# Side-chain replacements in a minibinder against RlmH

A methionine in a surface loop is the landmark of this site on RlmH, the 23S rRNA (pseudouridine(1915)-N(3))-methyltransferase from Bacillota. All structures and binding changes described here were predicted computationally, not observed in experiments.

Target sequence: MKITIISETKIQNKYTKEAIKEYTKRLGAFAKVNHLITSNPEKDIPKNAYVIQIDENGESISSEELAQKIDNLAVHGHSHIVFLLETSSSISSDFSLAISQMDMDSDILSIVLYEQIYRAFTIIHNRTYHK

Starting binder, 90 residues: GKEFKIKIIVDFAAFLYDQSNGHSEKDAEEFLEERKEALKNYDKDDKDEKEFFKSFVELLEKFAEKLKKNDPEAKEVAAEILKFLKDALQ

Predicted complex (target, then binder):
């Protein structure tokens, strides 16, 4: 499974970069994770990727539901998931996810997204391990 | 230390994620009580970290009280907590 986070702006805060680096390291046990900074996300989305837009008006789902969604994507042959973080909401996506219905600072939003992806994989791994 | 502050950020942000989804493993009172107990049992010789944790718990009490009353100011208190946590990382 490959996970790409696409954003239009670079994270500048030292603390935020360090937190994301730590979660990326932990996620390495489950997936190849990269963060792509681009001024044109639409051109950089792979044709075969399942695209999840992060949007405060998106669907609110639990960590268990997100885990189930990612597991179902893998089972149905999706090998690459793209999360659009702080990109235009006009970009076409397969699913719209609300991390929070509150306006979150971009640094905090990034940390939470990475943590929720990690949590989803730990839930999936725990299910597999018990079987 | 830095790792403690990051853990507090992650724990609160994950709680907000679950709360906004209407399917929380914990409610605000339970989340608060766990942090109050951890503060009570805090035994490290790190005054700056303890003061940070105490300040976080005080803000969390205000937030939980506002949520219990269905006070629209709860959202503003949550934003205050997020700013406090971001500032503490600078």
């Amino acid at each position: 499974m490959k996970i790409t986070i696409i954003s239009e702006t670079k994270i500048q805060n030292k603390y935020t970069k360090e937190a994301i680096k730590e979660y990326t390291k932990r996620l390495g046990a489950f997936a190849k994770v990269n963060h792509l900074i681009t001024s044109n996300p639409e051109k950089d989305i792979p044709k075969n990727a399942y695209v999840i837009q992060i949007d405060e008006n998106g669907e609110s789902i639990s960590s268990e539901e997100l885990a189930q969604k990612i597991d179902n994507l893998a089972v149905h042959g999706h090998s690459h998931i793209v999360f659009l973080l702080e990109t235009s909401s006009s970009i076409s996506s397969d699913f719209s996810l609300a991390i929070s219905q509150m306006d979150m600072d971009s640094d905090i939003l990034s940390i939470v997204l990475y943590e929720q992806i990690y949590r989803a994989f730990t839930i999936i791994h725990n299910r597999t391990y018990h079987k | 230390g830095k790792e403690f502050k990051i853990k507090i950020i992650v724990d609160f942000a994950a709680f907000l994620y679950d709360q906004s989804n209407g399917h929380s493993e914990k409610d605000a009172e339970e989340f608060l009580e766990e942090r109050k107990e951890a503060l009570k049992n805090y035994d490290k010789d790190d005054k700056d970290e303890k003061e940070f944790f105490k300040s976080f718990v005080e803000l969390l009490e205000k937030f939980a009280e506002k949520l219990k009353k269905n006070d629209p100011e709860a959202k503003e208190v949550a934003a205050e907590i997020l700013k406090f946590l971001k500032d503490a990382l600078q």

That methionine, target Met102, lay against binder helix 4, which also reached target Asp105 and Tyr15. Binder helix 1 ran along the target's helices, from Tyr15 past Val112, to the loop around Ile61. Each design below replaced binder residues in the running best, initially this starting sequence.

## Design 1: Leu16Ile and Asn21Asp

With Leu16Ile in helix 1 and Asn21Asp in the following loop, predicted affinity was lower. Leu16 had rested on target Met104, while Asn21 hydrogen-bonded to target Ser60 and the Ile61 backbone. Aspartate lacks asparagine's donor group, a possible cause, but no reliable pose emerged and the replacements were not separated.

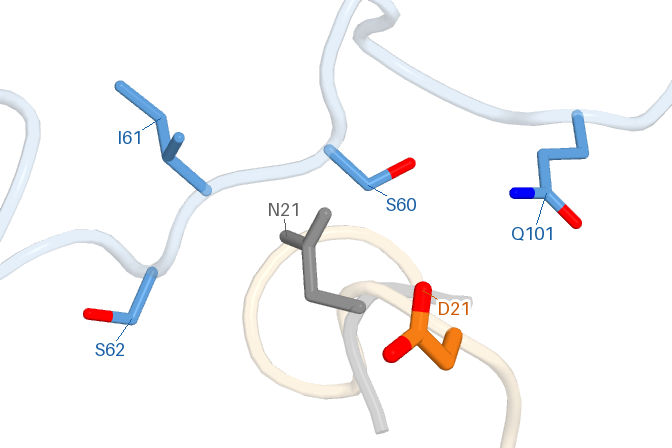
Asn21Asp near target Ser60, Ile61 and Ser62, with the old side chain gray, the new one orange and target residues blue. Each close-up shows one of several predicted models, with close polar atoms joined by dashes; a bond that most other predictions lack is treated as absent in the text.

## Design 2: Ala13Tyr and Leu89Ser

Ala13Tyr in helix 1 and Leu89Ser in helix 4 were together disfavored by the calculation. Ala13 had sat against target Val112, and Leu89 against target Tyr15. The new complex could not be placed with confidence, so crowding by tyrosine and lost leucine packing remained conjectures.

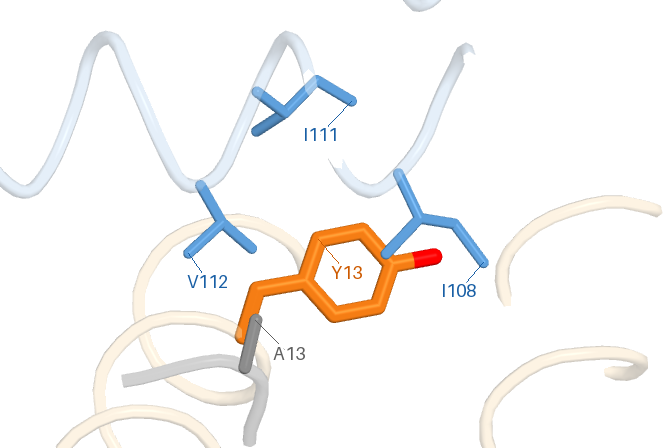
Ala13Tyr beside target Ile108, Ile111 and Val112.

## Design 3: Ala13Gly and Ala79Gln

Combining Ala13Gly with Ala79Gln in helix 4 gave much higher predicted affinity, and this became the running best. Gly13 only grazed target Val112, as Gln79 did target Met102 and Asp103. Elsewhere, binder Leu16 and Leu82 gained packing on Met102, while binder Asp18 lost its salt bridge to target Arg119. Removing a methyl group may have let the helices settle differently, though neither replacement was tested alone.

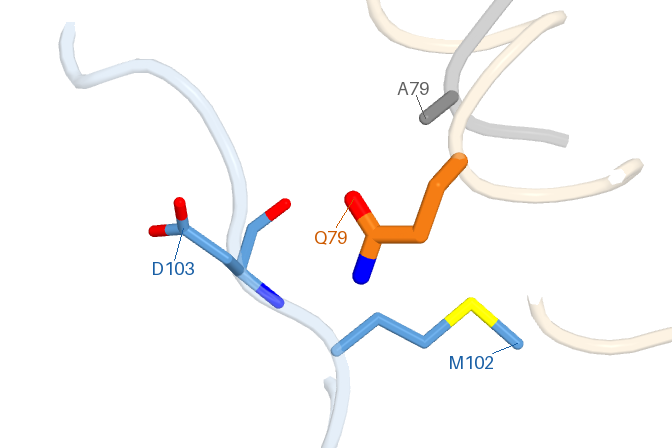
Ala79Gln with target Met102 and Asp103.

## Design 4: Lys75Thr and Lys86Ile

The helix 4 pair Lys75Thr and Lys86Ile was strongly disfavored by the calculation. Thr75 still touched target Met102. Ile86 packed against target Asp105, Asp107 and Ile108 but gave up the salt bridge to Asp105, and binder Leu82 left Met102. Putting a hydrocarbon beside two carboxylates, in place of a positive charge, was plausibly costly.

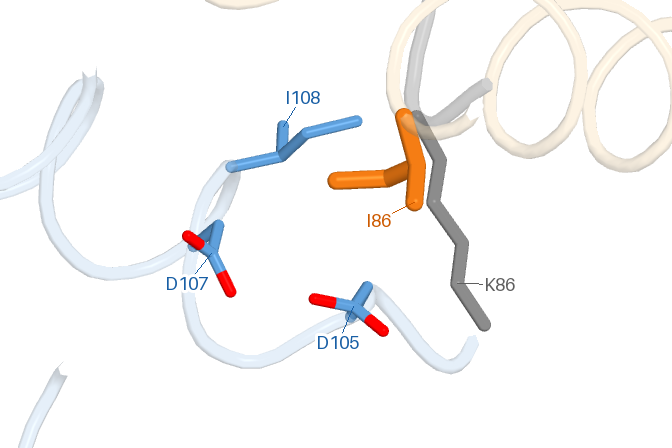
Lys86Ile among target Asp105, Asp107 and Ile108.

## Design 5: Tyr17Ile and Leu89Thr

Tyr17Ile in helix 1, with Leu89Thr, left predicted affinity about the same, and neither was kept. Ile17 lost tyrosine's hydrogen bond to the target Ile61 backbone but still lay against target Ser62, Ile99 and Gln116. Thr89 preserved the contacts with target Asn13 and Tyr15. New hydrogen bonds from binder Asp18 and Asn21 may have compensated.

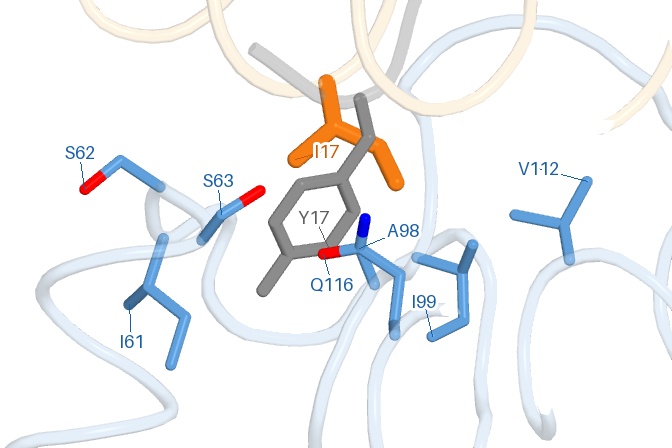
Tyr17Ile with target Ile61, Ser62, Ile99 and Gln116.

## Design 6: Lys2Ser and Ser20Arg

Lys2Ser in helix 1 and Ser20Arg in the loop were, as a pair, neither favored nor disfavored by the calculation, so the running best stood. Ser2 stayed on target Tyr15 without lysine's salt bridge to target Glu18. Arg20 gained hydrogen bonds to target Ser60 and the Ala98 backbone. Either loss and gain cancelled, or both mattered little.

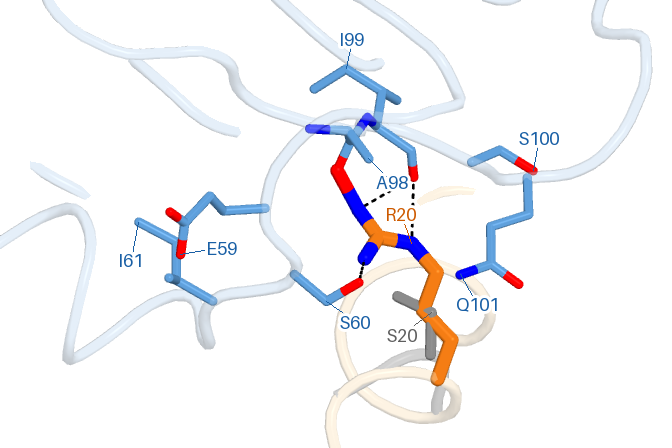
Ser20Arg near target Ser60, Ala98 and Ser100.

## Design 7: Ile9Leu and Tyr17Gln

After Ile9Leu and Tyr17Gln in helix 1, predicted affinity was far lower. Ile9 had packed against target Ile108 and Ile111, and Tyr17 against a patch including target Ile61 and Ile99. No trustworthy pose remained. Since isoleucine had been tolerated at position 17, glutamine may have been too polar, although the altered shape at position 9 could equally have been responsible.

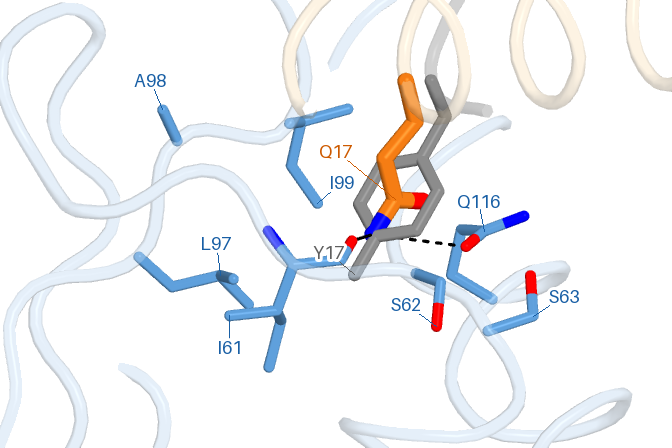
Tyr17Gln alongside target Ile61, Ile99 and Gln116.

## Design 8: Leu16Tyr

Leu16Tyr alone made predicted affinity much lower. Tyrosine lay against target Met102 as leucine had, and binder Asp18 gained a hydrogen bond to the target Ser63 backbone. These contacts did not explain the drop.

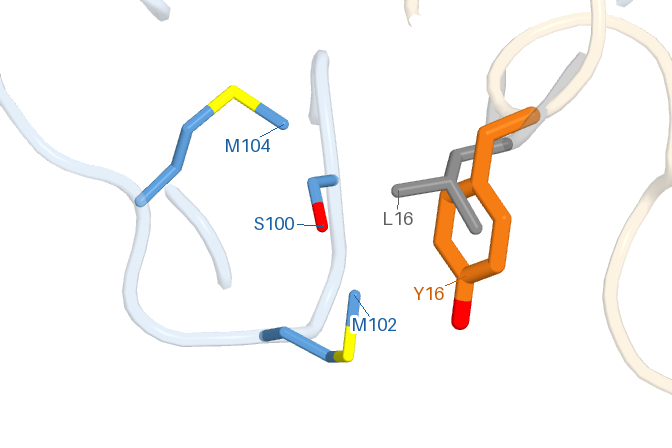
Leu16Tyr beside target Ser100, Met102 and Met104.

## Design 9: Leu16Phe

With Leu16Phe, predicted affinity was essentially unchanged, and leucine stayed. The ring reached target Met104 as well as Met102. Phenylalanine differs from tyrosine only by a hydroxyl, which suggested that there was room for a ring but that a polar tip suited this methionine surface poorly.

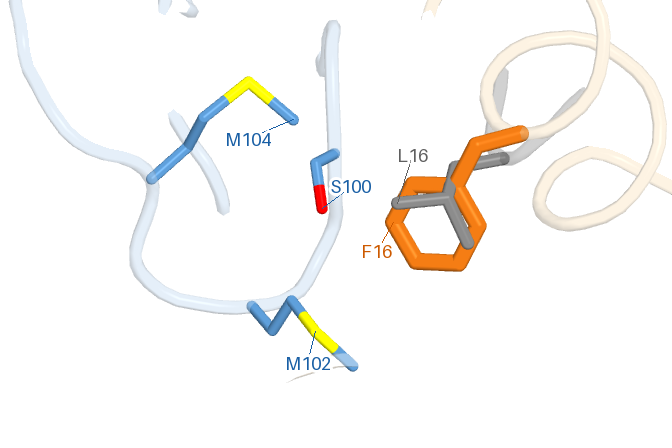
Leu16Phe beside target Ser100, Met102 and Met104.

## Design 10: Ala78Gln

Ala78Gln in helix 4 was disfavored by the calculation. Glutamine kept alanine's contact with target Met102, and binder Gln79 gained a hydrogen bond to the target Asp103 backbone. However, binder Leu16 and Leu82 came off Met102, and Leu89 off target Tyr15. The longer side chain may have propped the surfaces apart.

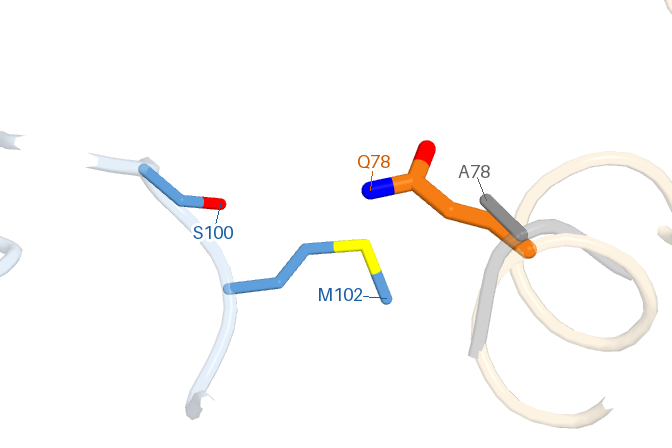
Ala78Gln with target Ser100 and Met102.

## Design 11: Ala78Ser and Leu89Ser

Pairing Ala78Ser with Leu89Ser gave far lower predicted affinity. The serines still touched target Met102 and Tyr15, respectively, but position 89 lost its backbone hydrogen bond to target Asn13, and binder Leu82 lost Met102. Gains elsewhere, including binder Asp18's salt bridge to target Arg119, did not compensate. Small polar groups probably made poor partners for one or both hydrophobic surfaces.

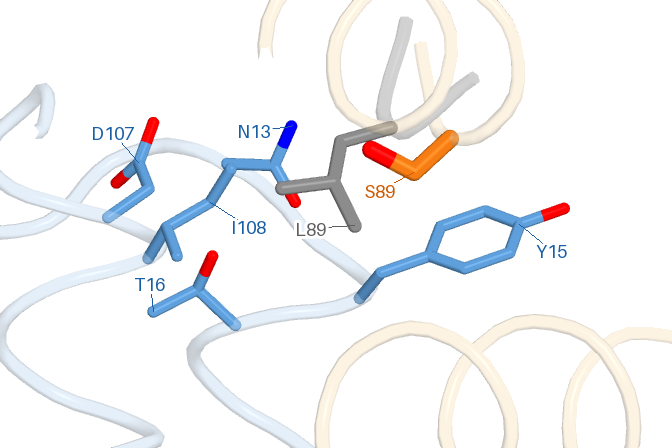
Leu89Ser near target Asn13, Tyr15 and Ile108.

## Design 12: His23Leu

The loop replacement His23Leu was favored by the calculation and joined the running best. Histidine had made no consistent target contact, whereas leucine reached target Met102. Binder Asp18 gained a hydrogen bond to the target Ser63 backbone, although Leu82 lost its Met102 contact. The likely benefit was nonpolar cover for the methionine from the binder's loop.

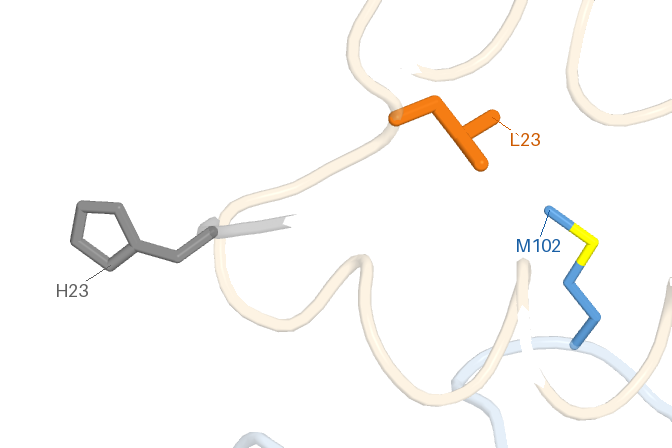
His23Leu at target Met102, with the old binder superimposed on the new pose.

## Design 13: Gln90His

Gln90His, at the C-terminus, left predicted affinity about level and was dropped. Glutamine had only brushed target Asn13, and histidine only brushed target Tyr15, as might be expected of a peripheral position. Binder Leu82 regained target Met102 without evident benefit.

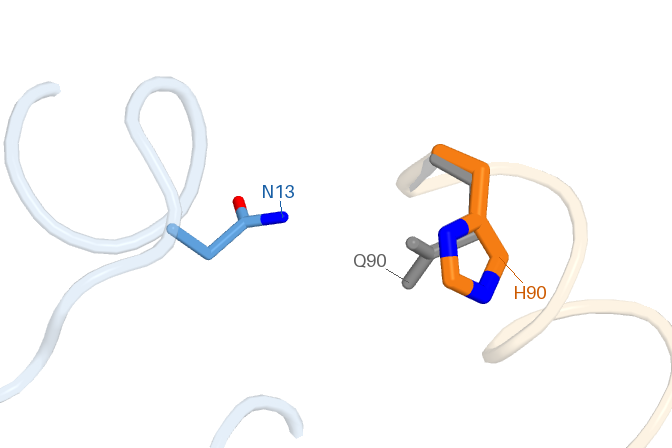
Gln90His near target Asn13.

## Design 14: Ile9Tyr and Gly13Val

Ile9Tyr plus Gly13Val was heavily disfavored by the calculation. Ile9 had fitted against target Ile108 and Ile111, with Gly13 one turn along, facing target Val112. Enlarging both probably overfilled this face of helix 1, but there was no dependable pose to confirm it.

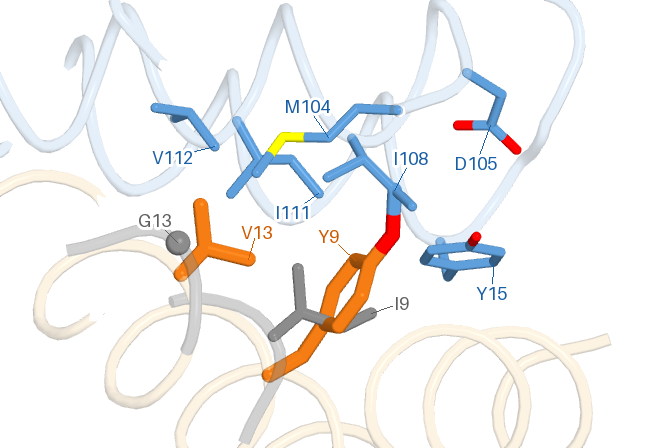
Ile9Tyr and Gly13Val with target Ile108, Ile111 and Val112.

## Design 15: Lys2Glu and Ser20Arg

Lys2Glu with Ser20Arg made no clear difference to predicted affinity, and the running best was retained. Glu2 still met target Tyr15 but brought a like charge near target Glu18. Arg20 extended serine's contact with target Ser60 to Ile61 and Ser62, while binder Asp18 lost its hydrogen bonding to target Ser63. Again, arginine's wider reach came with no net gain.

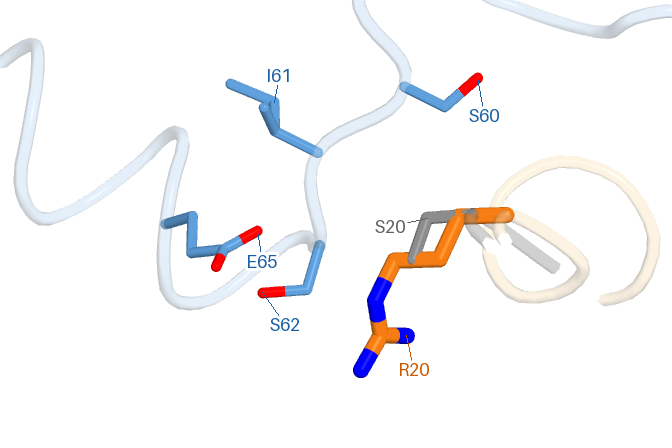
Ser20Arg alongside target Ser60, Ile61 and Ser62.

## Design 16: Lys2Tyr and Ala14Thr

With Lys2Tyr and Ala14Thr in helix 1, predicted affinity was higher, and both were carried forward. Tyr2 kept the contact with target Tyr15 and added packing and a hydrogen bond to target Glu18. Where alanine had hardly reached the target, Thr14 hydrogen-bonded to its Gln116 and leaned on its Arg119. Either could have supplied the gain, which came despite binder Val10 losing target Tyr23.

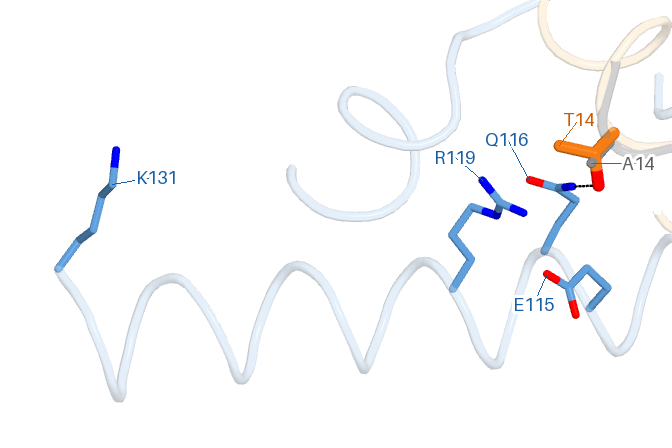
Ala14Thr among target Glu115, Gln116 and Arg119.

## Design 17: Gly13Ile and Gln79Arg

Gly13Ile and Gln79Arg together gave much lower predicted affinity. The old residues had only skimmed the target, Gly13 at Val112 and Gln79 at Met102 and Asp103, and the new pose was too uncertain to read. Every design with a residue larger than alanine at position 13 had lost its pose, which pointed to crowding, though each carried a second replacement.

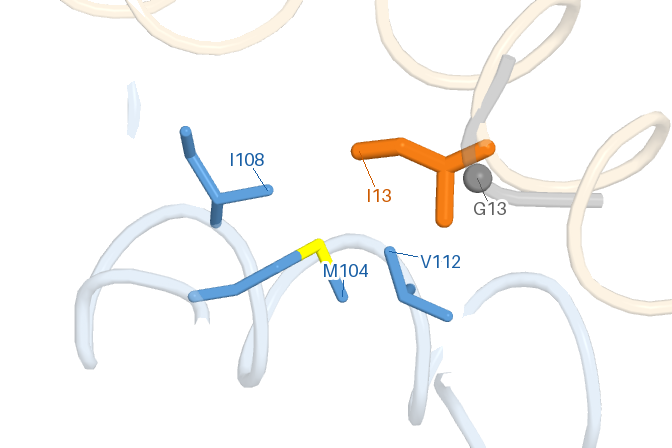
Gly13Ile beside target Met104, Ile108 and Val112.

## What this target wants from a binder

Design 16 was the overall best, carrying Lys2Tyr, Ala13Gly, Ala14Thr, His23Leu and Ala79Gln. Its interface was confidently modelled, and its predicted affinity was far higher than the starting binder's.

Final sequence: GYEFKIKIIVDFGTFLYDQSNGLSEKDAEEFLEERKEALKNYDKDDKDEKEFFKSFVELLEKFAEKLKKNDPEAKEVAQEILKFLKDALQ

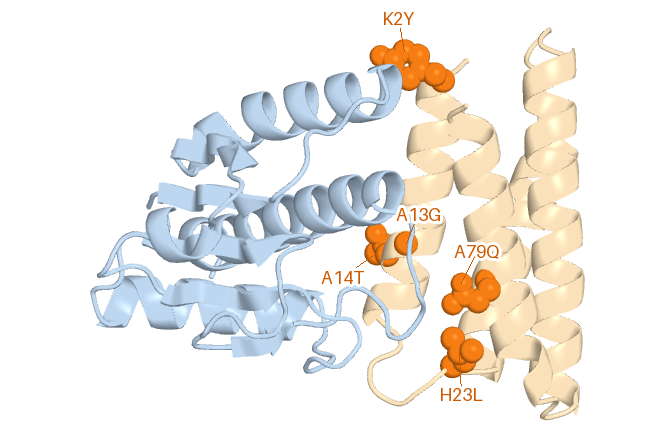
The final complex, with the target pale blue, the binder pale orange and side chains that differ from the start as orange spheres.

The predictions favored nonpolar cover for target Met102: leucine at binder position 23, leucine or phenylalanine at 16, and alanine at 78. Along helix 1, the favored designs had Ile9 against target Ile108 and Ile111, glycine at 13 opposite target Val112, and tyrosine at 17, where isoleucine was also tolerated.

Around that core, they had Lys86 paired with target Asp105, and Tyr2 and Thr14, tested only together, hydrogen-bonding to target Glu18 and Gln116. Changes at binder positions 20 and 90 showed no net predicted benefit.

The calculation argued most directly against tyrosine at binder position 16 and glutamine at 78. From paired replacements, and so less certainly, it also disfavored bulk at 9 or 13, glutamine at 17, serine at 78 or 89, and removing the positive charge at 86.